A tyrosine on the last helix of an archaeal MarR family transcriptional regulator marks the site considered here. Around it lie leucine, isoleucine and alanine side chains, bordered by lysines and acidic residues. The binder is a nanobody (VHH). All structures and outcomes below are a model's predictions, not measurements, and real binding may differ.

Target sequence: MRISKEKKDKISEQILAYLYSINPKPAFTAHIAREIARDEEFVKKLLMKLKKKGLVTQIKKNPQGIDYSRRIRWKLSSQAYKIYKQNQ

Starting nanobody: QVQLQESGGGLVQAGGSLRLSCAGSGRNLEPIMWAWFRQAPGKEREFVSSILEIFKLTVYRDSVKGRFTIARDNAANAVYLQMNSLKPEDTAVYYCAAGENLGRYDYWGQGTQVTVSS

This is the structural model for those sequences.
Amino acid sequence: MRISKEKKDKISEQILAYLYSINPKPAFTAHIAREIARDEEFVKKLLMKLKKKGLVTQIKKNPQGIDYSRRIRWKLSSQAYKIYKQNQ
Amino acid sequence: QVQLQESGGGLVQAGGSLRLSCAGSGRNLEPIMWAWFRQAPGKEREFVSSILEIFKLTVYRDSVKGRFTIARDNAANAVYLQMNSLKPEDTAVYYCAAGENLGRYDYWGQGTQVTVSS
């Protein structure tokens, strides 16, 4: 299945708008996915791309005693937040 | 491999208007941010305006806010700078830039001269 670039961009906008609305609180991938009614694995893939582009920051929990189950939290990067705030 | 080309520069009287265009060419050009910079003779290059691809969010240098408008045309893979109420201090070579990561501009054009006479 191929999702168009335009549709991926619109979903990414929903992610970023949500993270802006709750800033400075970070959100878990699952919470973001529920808020925008999208698949969690798909949202995680988009968040990774947004992180690579410098738009979001990943906040990892301390993995004390947890094998692979790190729960990743996300927030806007400082630069992205400033840009969004300036456009209010 | 990736090329940015500015156009639309020229000579204009103070109070006049110009519209700059920047077209991107090349493979896999997927910038998240487009920007205009300018450099007057003997001065450092300075930021003019930018547009973030997501949400079309814009930033302007204070001295041009309200006079300049940046706009994005995704279909044409182009960005524009509408410059109104031009002043002699706007005289500079204007550069188009694009970046694939926030805070960095990976691609630059050759520049287009804008001259505002009094």
């Amino acid at each position: 299945m191929r999702i168009s670039k335009e549709k991926k961009d619109k979903i990414s906008e929903q992610i970023l708008a949500y993270l802006y609305s709750i800033n400075p609180k970070p959100a878990f991938t699952a919470h973001i996915a529920r808020e925008i009614a999208r698949d969690e694995e798909f949202v995680k893939k988009l968040l990774m791309k947004l992180k690579k582009k410098g738009l979001v920051t990943q906040i990892k929990k301390n993995p004390q005693g947890i094998d692979y189950s790190r729960r990743i939290r996300w927030k806007l990067s400082s630069q992205a937040y400033k840009i969004y705030k300036q456009n209010q | 491999q990736v090329q940015l080309q500015e156009s639309g520069g020229g000579l204009v009287q103070a109070g006049g208007s110009l519209r700059l265009s920047c077209a991107g060419s090349g493979r896999n050009l997927e910038p998240i941010m487009w920007a205009w910079f300018r450099q007057a003779p003997g001065k450092e290059r300075e930021f003019v305006s930018s547009i973030l691809e997501i949400f079309k969010l814009t930033v302007y240098r204070d001295s041009v806010k309200g006079r300049f408008t940046i706009a994005r045309d995704n279909a044409a893979n182009a960005v524009y700078l509408q410059m109104n109420s031009l002043k002699p201090e706007d005289t500079a070579v204007y550069y188009c830039a694009a970046g694939e990561n926030l805070g960095r501009y990976d691609y630059w054009g050759q520049g287009t001269q804008v001259t505002v006479s009094s």

Residues are numbered sequentially along each chain, not by an antibody scheme. At the start, the binder's CDR2 lies against target Y84 and nearby residues, including E13, L16, I83 and N87. CDR1 reaches target K53, while CDR3 meets target K53 to L55, Q79, A80 and I83. This design is the current lead until another outranks it.

## Trial 1: position 52

Q: Binder L52, in CDR2, rests against target L55. What does L52->D do?

A: The variant ranks lower, and the swap is dropped. The model cannot place it on the target with confidence. A charged carboxylate is probably costly to bury beside a leucine.

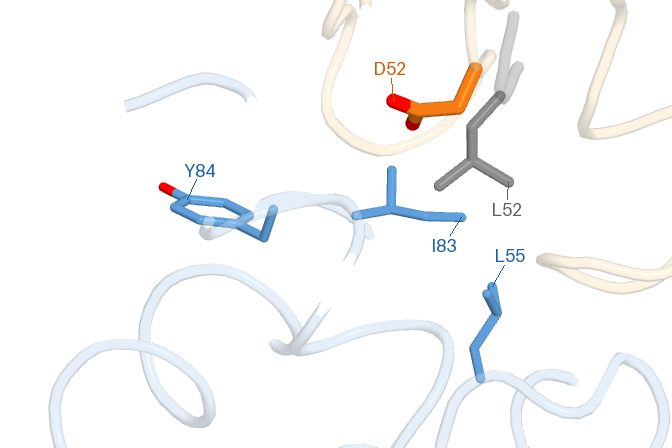
Binder L52->D near target L55, I83 and Y84, with the old side chain in gray, the new one in orange and target residues in blue. In every panel, a dashed line is a polar contact in that particular model; the text follows the consensus of the predictions, so the two can differ.

## Trial 2: position 101

Q: Binder N101, in CDR3, only grazes target K52 and K53. How does N101->D fare?

A: It is expected to be a weaker binder and is set aside. No reliable pose emerges. An acid beside lysines looks attractive, and the faint original contacts do not explain the loss.

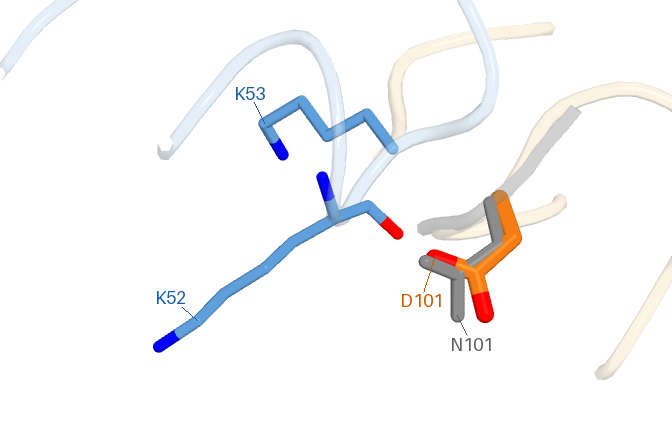
Binder N101->D beside target K52 and K53.

## Trial 3: position 102

Q: Binder L102, in CDR3, shares a backbone-to-backbone hydrogen bond with target K53 and nestles among target G54, L55, Q79, A80 and I83. What follows from L102->G?

A: It comes out behind in the prediction, so leucine stays. The binder's placement becomes uncertain. Glycine can still form backbone bonds, but it likely leaves this hollow empty and loosens the loop.

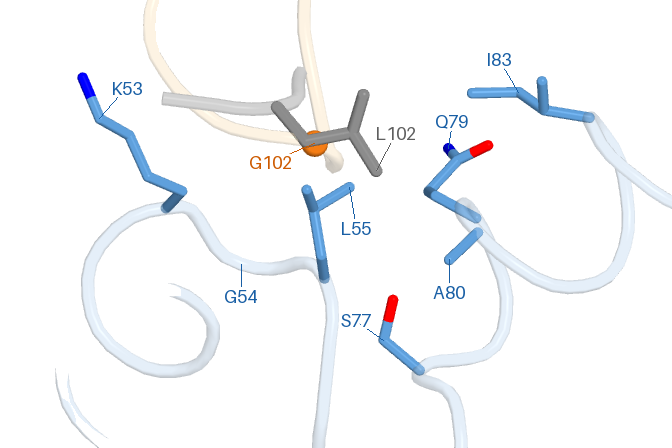
Binder L102->G with target K53, G54, L55, Q79, A80 and I83.

## Trial 4: position 57

Q: Binder L57, in CDR2, lies against target I83, Y84 and N87. What does L57->P do?

A: The variant ranks higher and becomes the current lead. Proline touches the same residues, but its neighbors shift. Binder L52 now meets target Y84, and the backbone of binder I54 hydrogen-bonds to that tyrosine. Meanwhile, binder I54 leaves target D9 and binder F55 leaves target L16. Proline's ring restricts the backbone, which may hold the loop in a shape that suits the tyrosine.

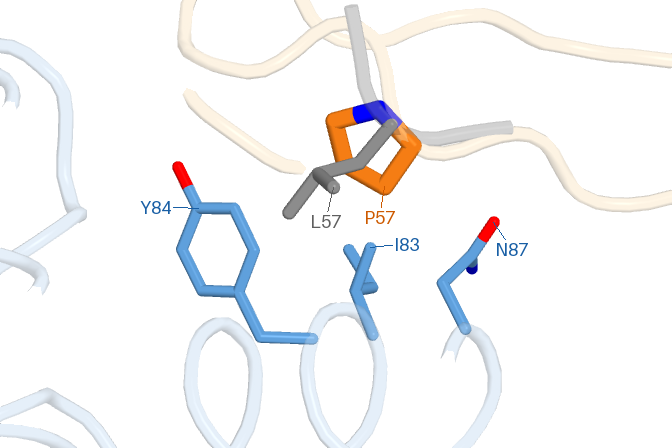
Binder L57->P against target I83, Y84 and N87.

## Trial 5: position 29

Q: Binder L29, in CDR1, has no consistent contact with the target. Does L29->D matter?

A: By the model, this design is more likely to bind, and the swap is kept. The aspartate just brushes target K5, while binder I32 loses a contact with target L55. Attraction to the lysine, or a polar group better suited to solvent, may help, but so faint a contact settles little.

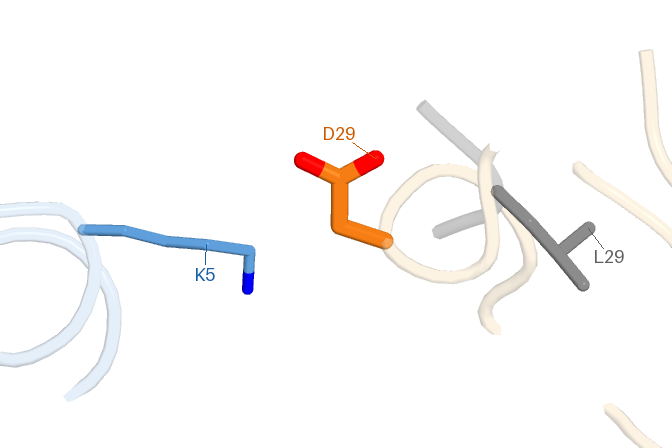
Binder L29->D near target K5, with the old binder laid onto the new pose.

## Trial 6: position 55

Q: Binder F55, in CDR2, leans on target E13 and Y84. How does F55->V compare?

A: It ranks lower, and phenylalanine remains. Valine reaches the same residues, so the contacts alone do not explain the drop. Its short, beta-branched side chain may cover them less fully.

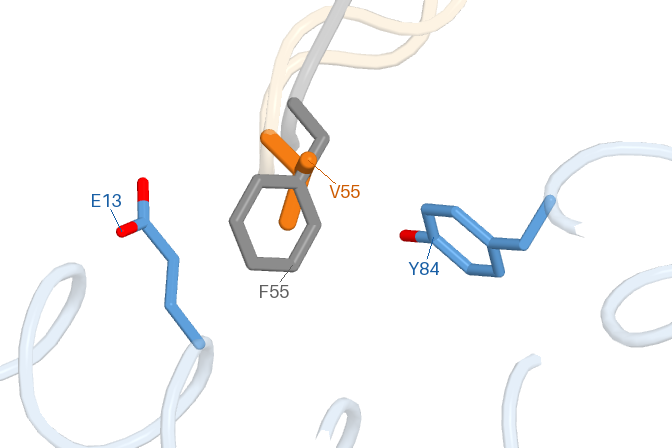
Binder F55->V beside target E13 and Y84.

## Trial 7: position 54

Q: Binder I54 touches target L16, and its backbone hydrogen-bonds to target Y84. What comes of I54->L?

A: The result is expected to be a stronger binder and takes over as the current lead. Leucine keeps both interactions and also reaches target D9 and E13, while the backbone of binder F55 gains a hydrogen bond to target E13. Moving the branch one carbon outward probably lets the side chain settle along this helix.

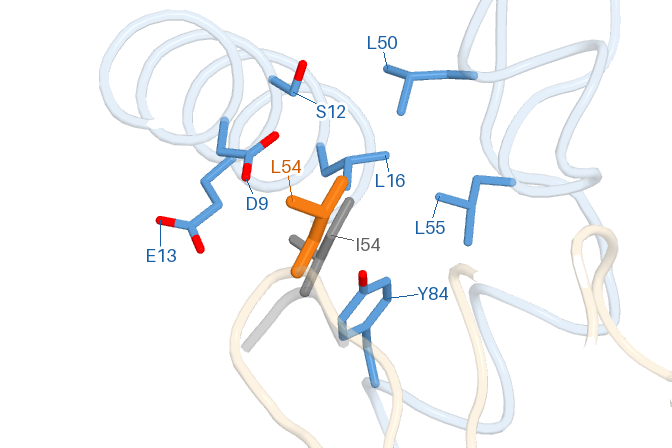
Binder I54->L among target D9, E13, L16 and Y84.

## Trial 8: positions 54, 55 and 102

Q: Binder L54 contacts target D9, E13, L16 and Y84, binder F55 meets target E13, A17 and Y84, and binder L102 fills the hollow by target G54 and A80. What do L54->M, F55->Q and L102->F do together?

A: They come out far behind in the prediction and are discarded. The model finds no convincing pose. Glutamine may give up nonpolar packing and phenylalanine may crowd the hollow, but no single swap can be blamed.

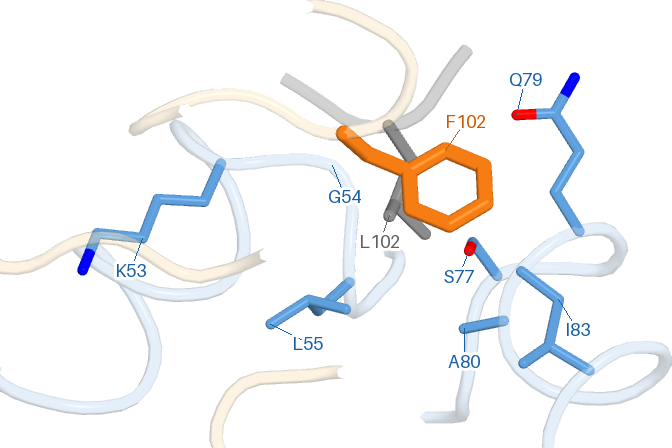
Binder L102->F with target K53, G54, L55, Q79, A80 and I83.

## Trial 9: position 57

Q: Binder P57 sits against target I83, Y84 and N87. With leucine now at binder position 54, what does the reversal P57->L do?

A: It ranks lower, so proline stays. Leucine touches the same residues, but target Y84 loses its contact with binder L52 and its hydrogen bond with binder L54. Binder F55 also leaves target A17. This mirrors trial 4 and supports the idea that proline works by shaping the loop.

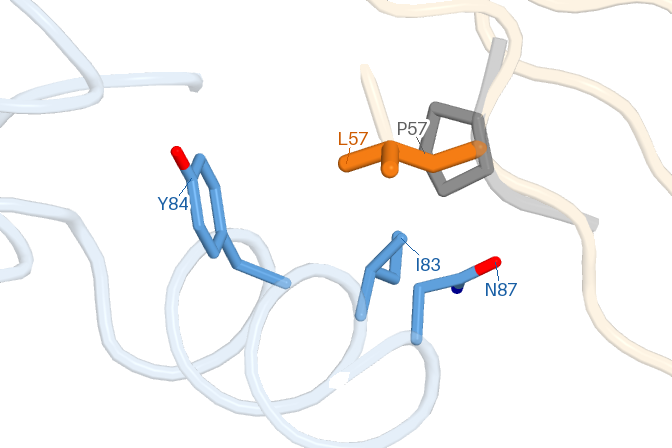
Binder P57->L against target I83, Y84 and N87.

## Trial 10: positions 32, 55 and 100

Q: Binder I32, in CDR1, touches target K53, binder F55 meets target E13, A17 and Y84, and binder E100, in CDR3, skims target K52 and K53. How do I32->V, F55->L and E100->M fare?

A: They come out ahead in the prediction, and all three join the current lead. Valine touches target K53 and L55. Leucine keeps the contacts with target E13 and Y84, including the backbone bond to E13, but not A17. Methionine still only skims the lysines.

Elsewhere, binder L52 trades target L55 for I83, and binder T58 adds a hydrogen bond to target N87. Binder E30 loses a backbone bond to target K53, and binder L102 leaves target I83. The gain cannot be assigned to one swap, though binder position 55 evidently need not be aromatic.

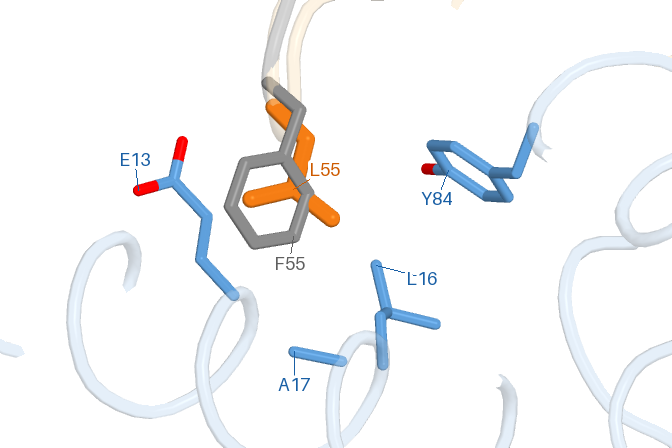
Binder F55->L near target E13, L16, A17 and Y84.

## Trial 11: positions 30, 55 and 102

Q: Binder E30, in CDR1, rests on target K5, binder L55 on target E13 and Y84, and binder L102 in its hollow. What follows from E30->Q, L55->R and L102->D?

A: The variant is far less likely to bind, by the model, and is dropped. It has no dependable pose. Burying aspartate in the hollow is a plausible cause, although the other swaps may contribute.

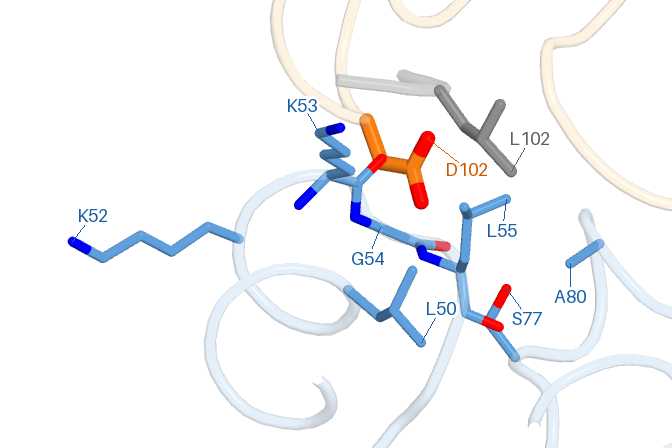
Binder L102->D near target K53, G54, L55 and A80, with the variant laid onto the earlier design's pose.

## Trial 12: position 103

Q: Binder G103, in CDR3, makes glancing contact with target Q79. What does G103->D do?

A: It ranks about level, and the current lead stands. Aspartate makes the same light contact, suggesting that this position lies at the rim, with room for a side chain but little to gain.

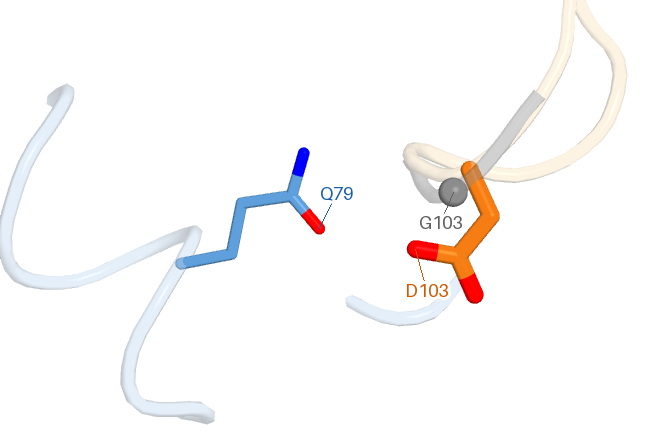
Binder G103->D beside target Q79.

## Trial 13: position 52

Q: Binder L52 now presses against target I83 and Y84. How does L52->G compare?

A: It is expected to be a much weaker binder, so leucine stays. Glycine makes no lasting contact. Binder L54 moves from target E13 and L16 to S12 and L55, and its bond to target Y84 breaks. A new salt bridge between binder E53 and target K5 does not make up the difference. Binder L52 probably braces the loop as well as covering nonpolar surface.

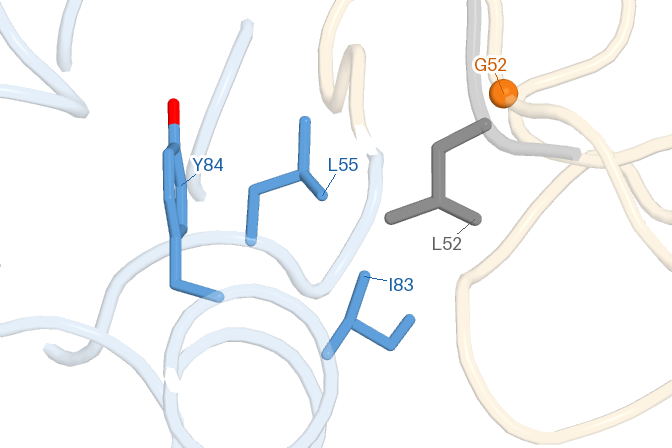
Binder L52->G near target L55, I83 and Y84.

## Trial 14: positions 57, 58 and 102

Q: Binder P57 lies on target I83, Y84 and N87, binder T58 hydrogen-bonds to target N87, and binder L102 occupies the hollow. What comes of P57->G, T58->F and L102->Y?

A: The trio ranks far lower and is not kept. The model cannot settle on a pose. A floppier CDR2, the loss of threonine's hydroxyl and an oversized ring in the hollow could each play a part.

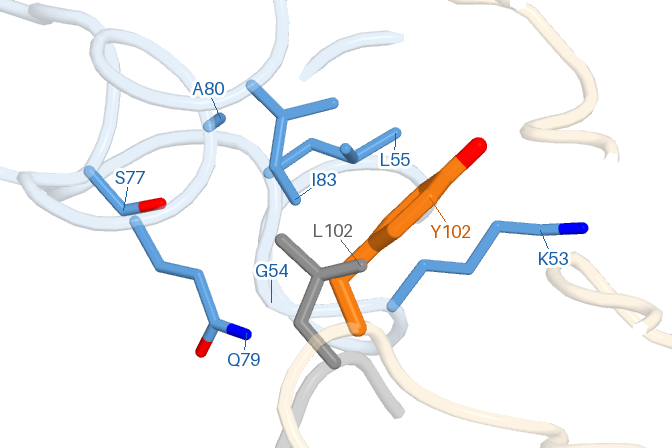
Binder L102->Y with target K53, G54, L55, Q79, A80 and I83.

## Trial 15: positions 53, 57 and 101

Q: Binder E53, in CDR2, sits near the like-charged target D9, and binder P57 meets target I83, Y84 and N87. Binder N101 now hydrogen-bonds to the backbone of target K52 and touches target K53. What do E53->D, P57->A and N101->S do?

A: They fall far behind in the prediction and are set aside. Aspartate has no stable contact, alanine reaches only target N87, and serine merely grazes target K52 to G54. Binder L102 regains target I83, but the backbone bonds from binder L54 and L55 to target Y84 and E13 disappear. Losing proline may again unsettle CDR2, though its share is not isolated here.

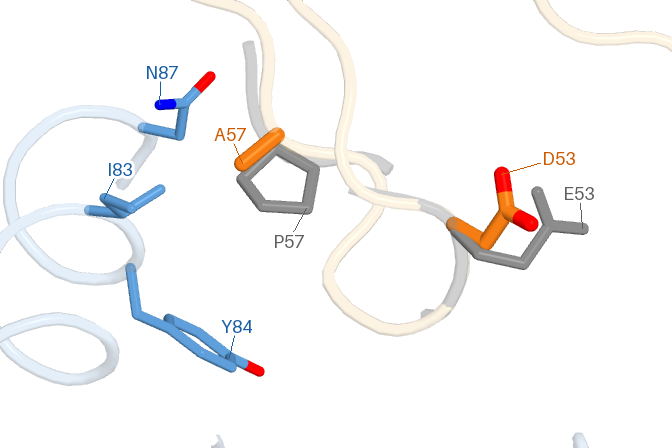
Binder P57->A and E53->D, with target I83, Y84 and N87.

## Trial 16: positions 30, 32 and 58

Q: Binder E30 touches target K5, binder V32 touches target K53 and L55, and binder T58 hydrogen-bonds to target N87. How do E30->Y, V32->M and T58->H fare?

A: By the model, binding is much less likely, and the current lead is unchanged. No trustworthy pose is found. All three side chains grow, so crowding is possible, but the cause is unresolved.

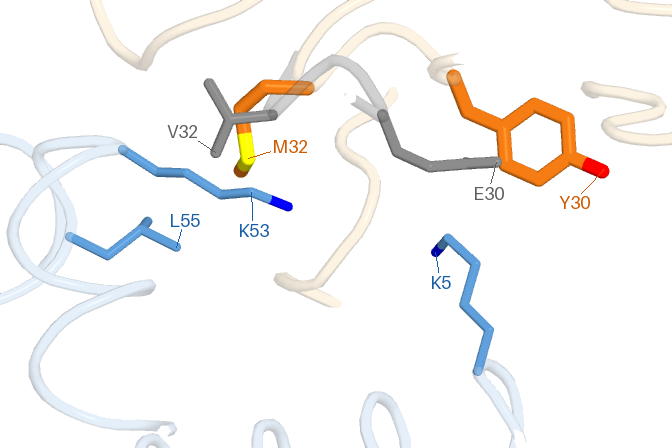
Binder V32->M and E30->Y near target K5, K53 and L55.

## Trial 17: position 102

Q: Binder L102 bonds to the backbone of target K53 and sits among target G54, L55, Q79 and A80. What does L102->I do?

A: The prediction is roughly a tie, and leucine is retained. Isoleucine preserves the backbone bond and the same neighbors, so the hollow seems to accept either branching pattern at this size.

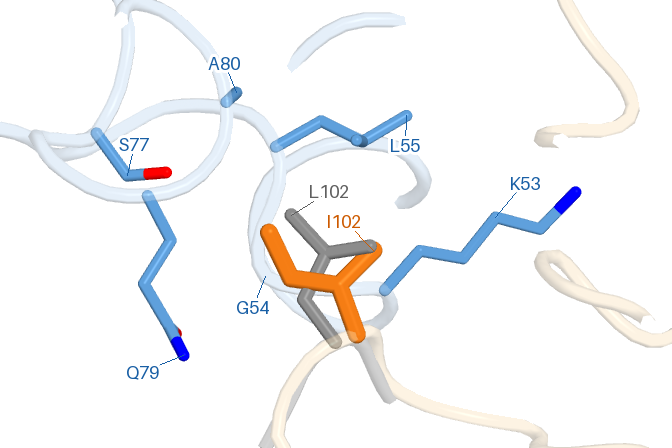
Binder L102->I with target K53, G54, L55, Q79 and A80.

## The resulting design

The best design overall comes from trial 10 and carries L29->D, I32->V, I54->L, F55->L, L57->P and E100->M. It ranks far above the start, and its interface is predicted with confidence.

Final nanobody: QVQLQESGGGLVQAGGSLRLSCAGSGRNDEPVMWAWFRQAPGKEREFVSSILELLKPTVYRDSVKGRFTIARDNAANAVYLQMNSLKPEDTAVYYCAAGMNLGRYDYWGQGTQVTVSS

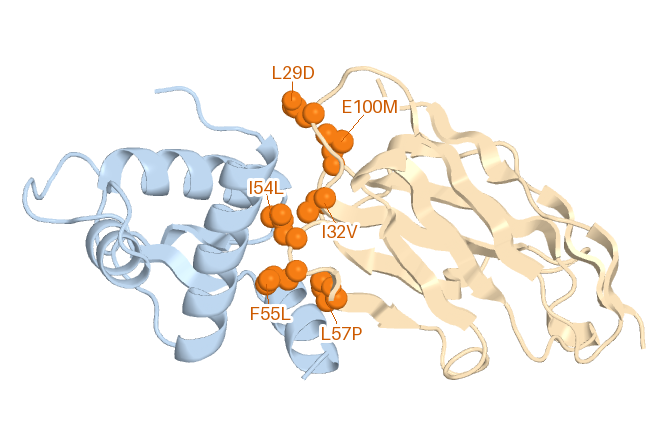
The final complex, with the target in pale blue, the binder in pale orange and side chains that differ from the start as orange spheres.

## What this target wants

The predictions favor a nonpolar, well-braced CDR2 around target Y84. On the binder, that means leucine at 52 against target I83 and Y84, leucine rather than isoleucine at 54 along target D9, E13 and L16, and proline at 57. Binder position 55 accommodates leucine or phenylalanine, while valine ranks below phenylalanine. Hydrogen bonds complete the patch, from the binder backbone at 54 and 55 to target Y84 and E13, and from binder T58 to target N87.

In CDR3, the predictions favor leucine or isoleucine at 102, bonded to the backbone of target K53, and asparagine over aspartate at 101. In CDR1, they favor aspartate over leucine at the peripheral position 29 and accept valine at 32.

The changes to avoid are glycine at binder position 52 or 102, aspartate at 52, and giving up proline at 57. Aromatic or acidic residues at binder position 102 are also suspect, though they appear only alongside other swaps. Close nonpolar fit and loop shape seem to count for more in these predictions than pairing charges with the target's lysines.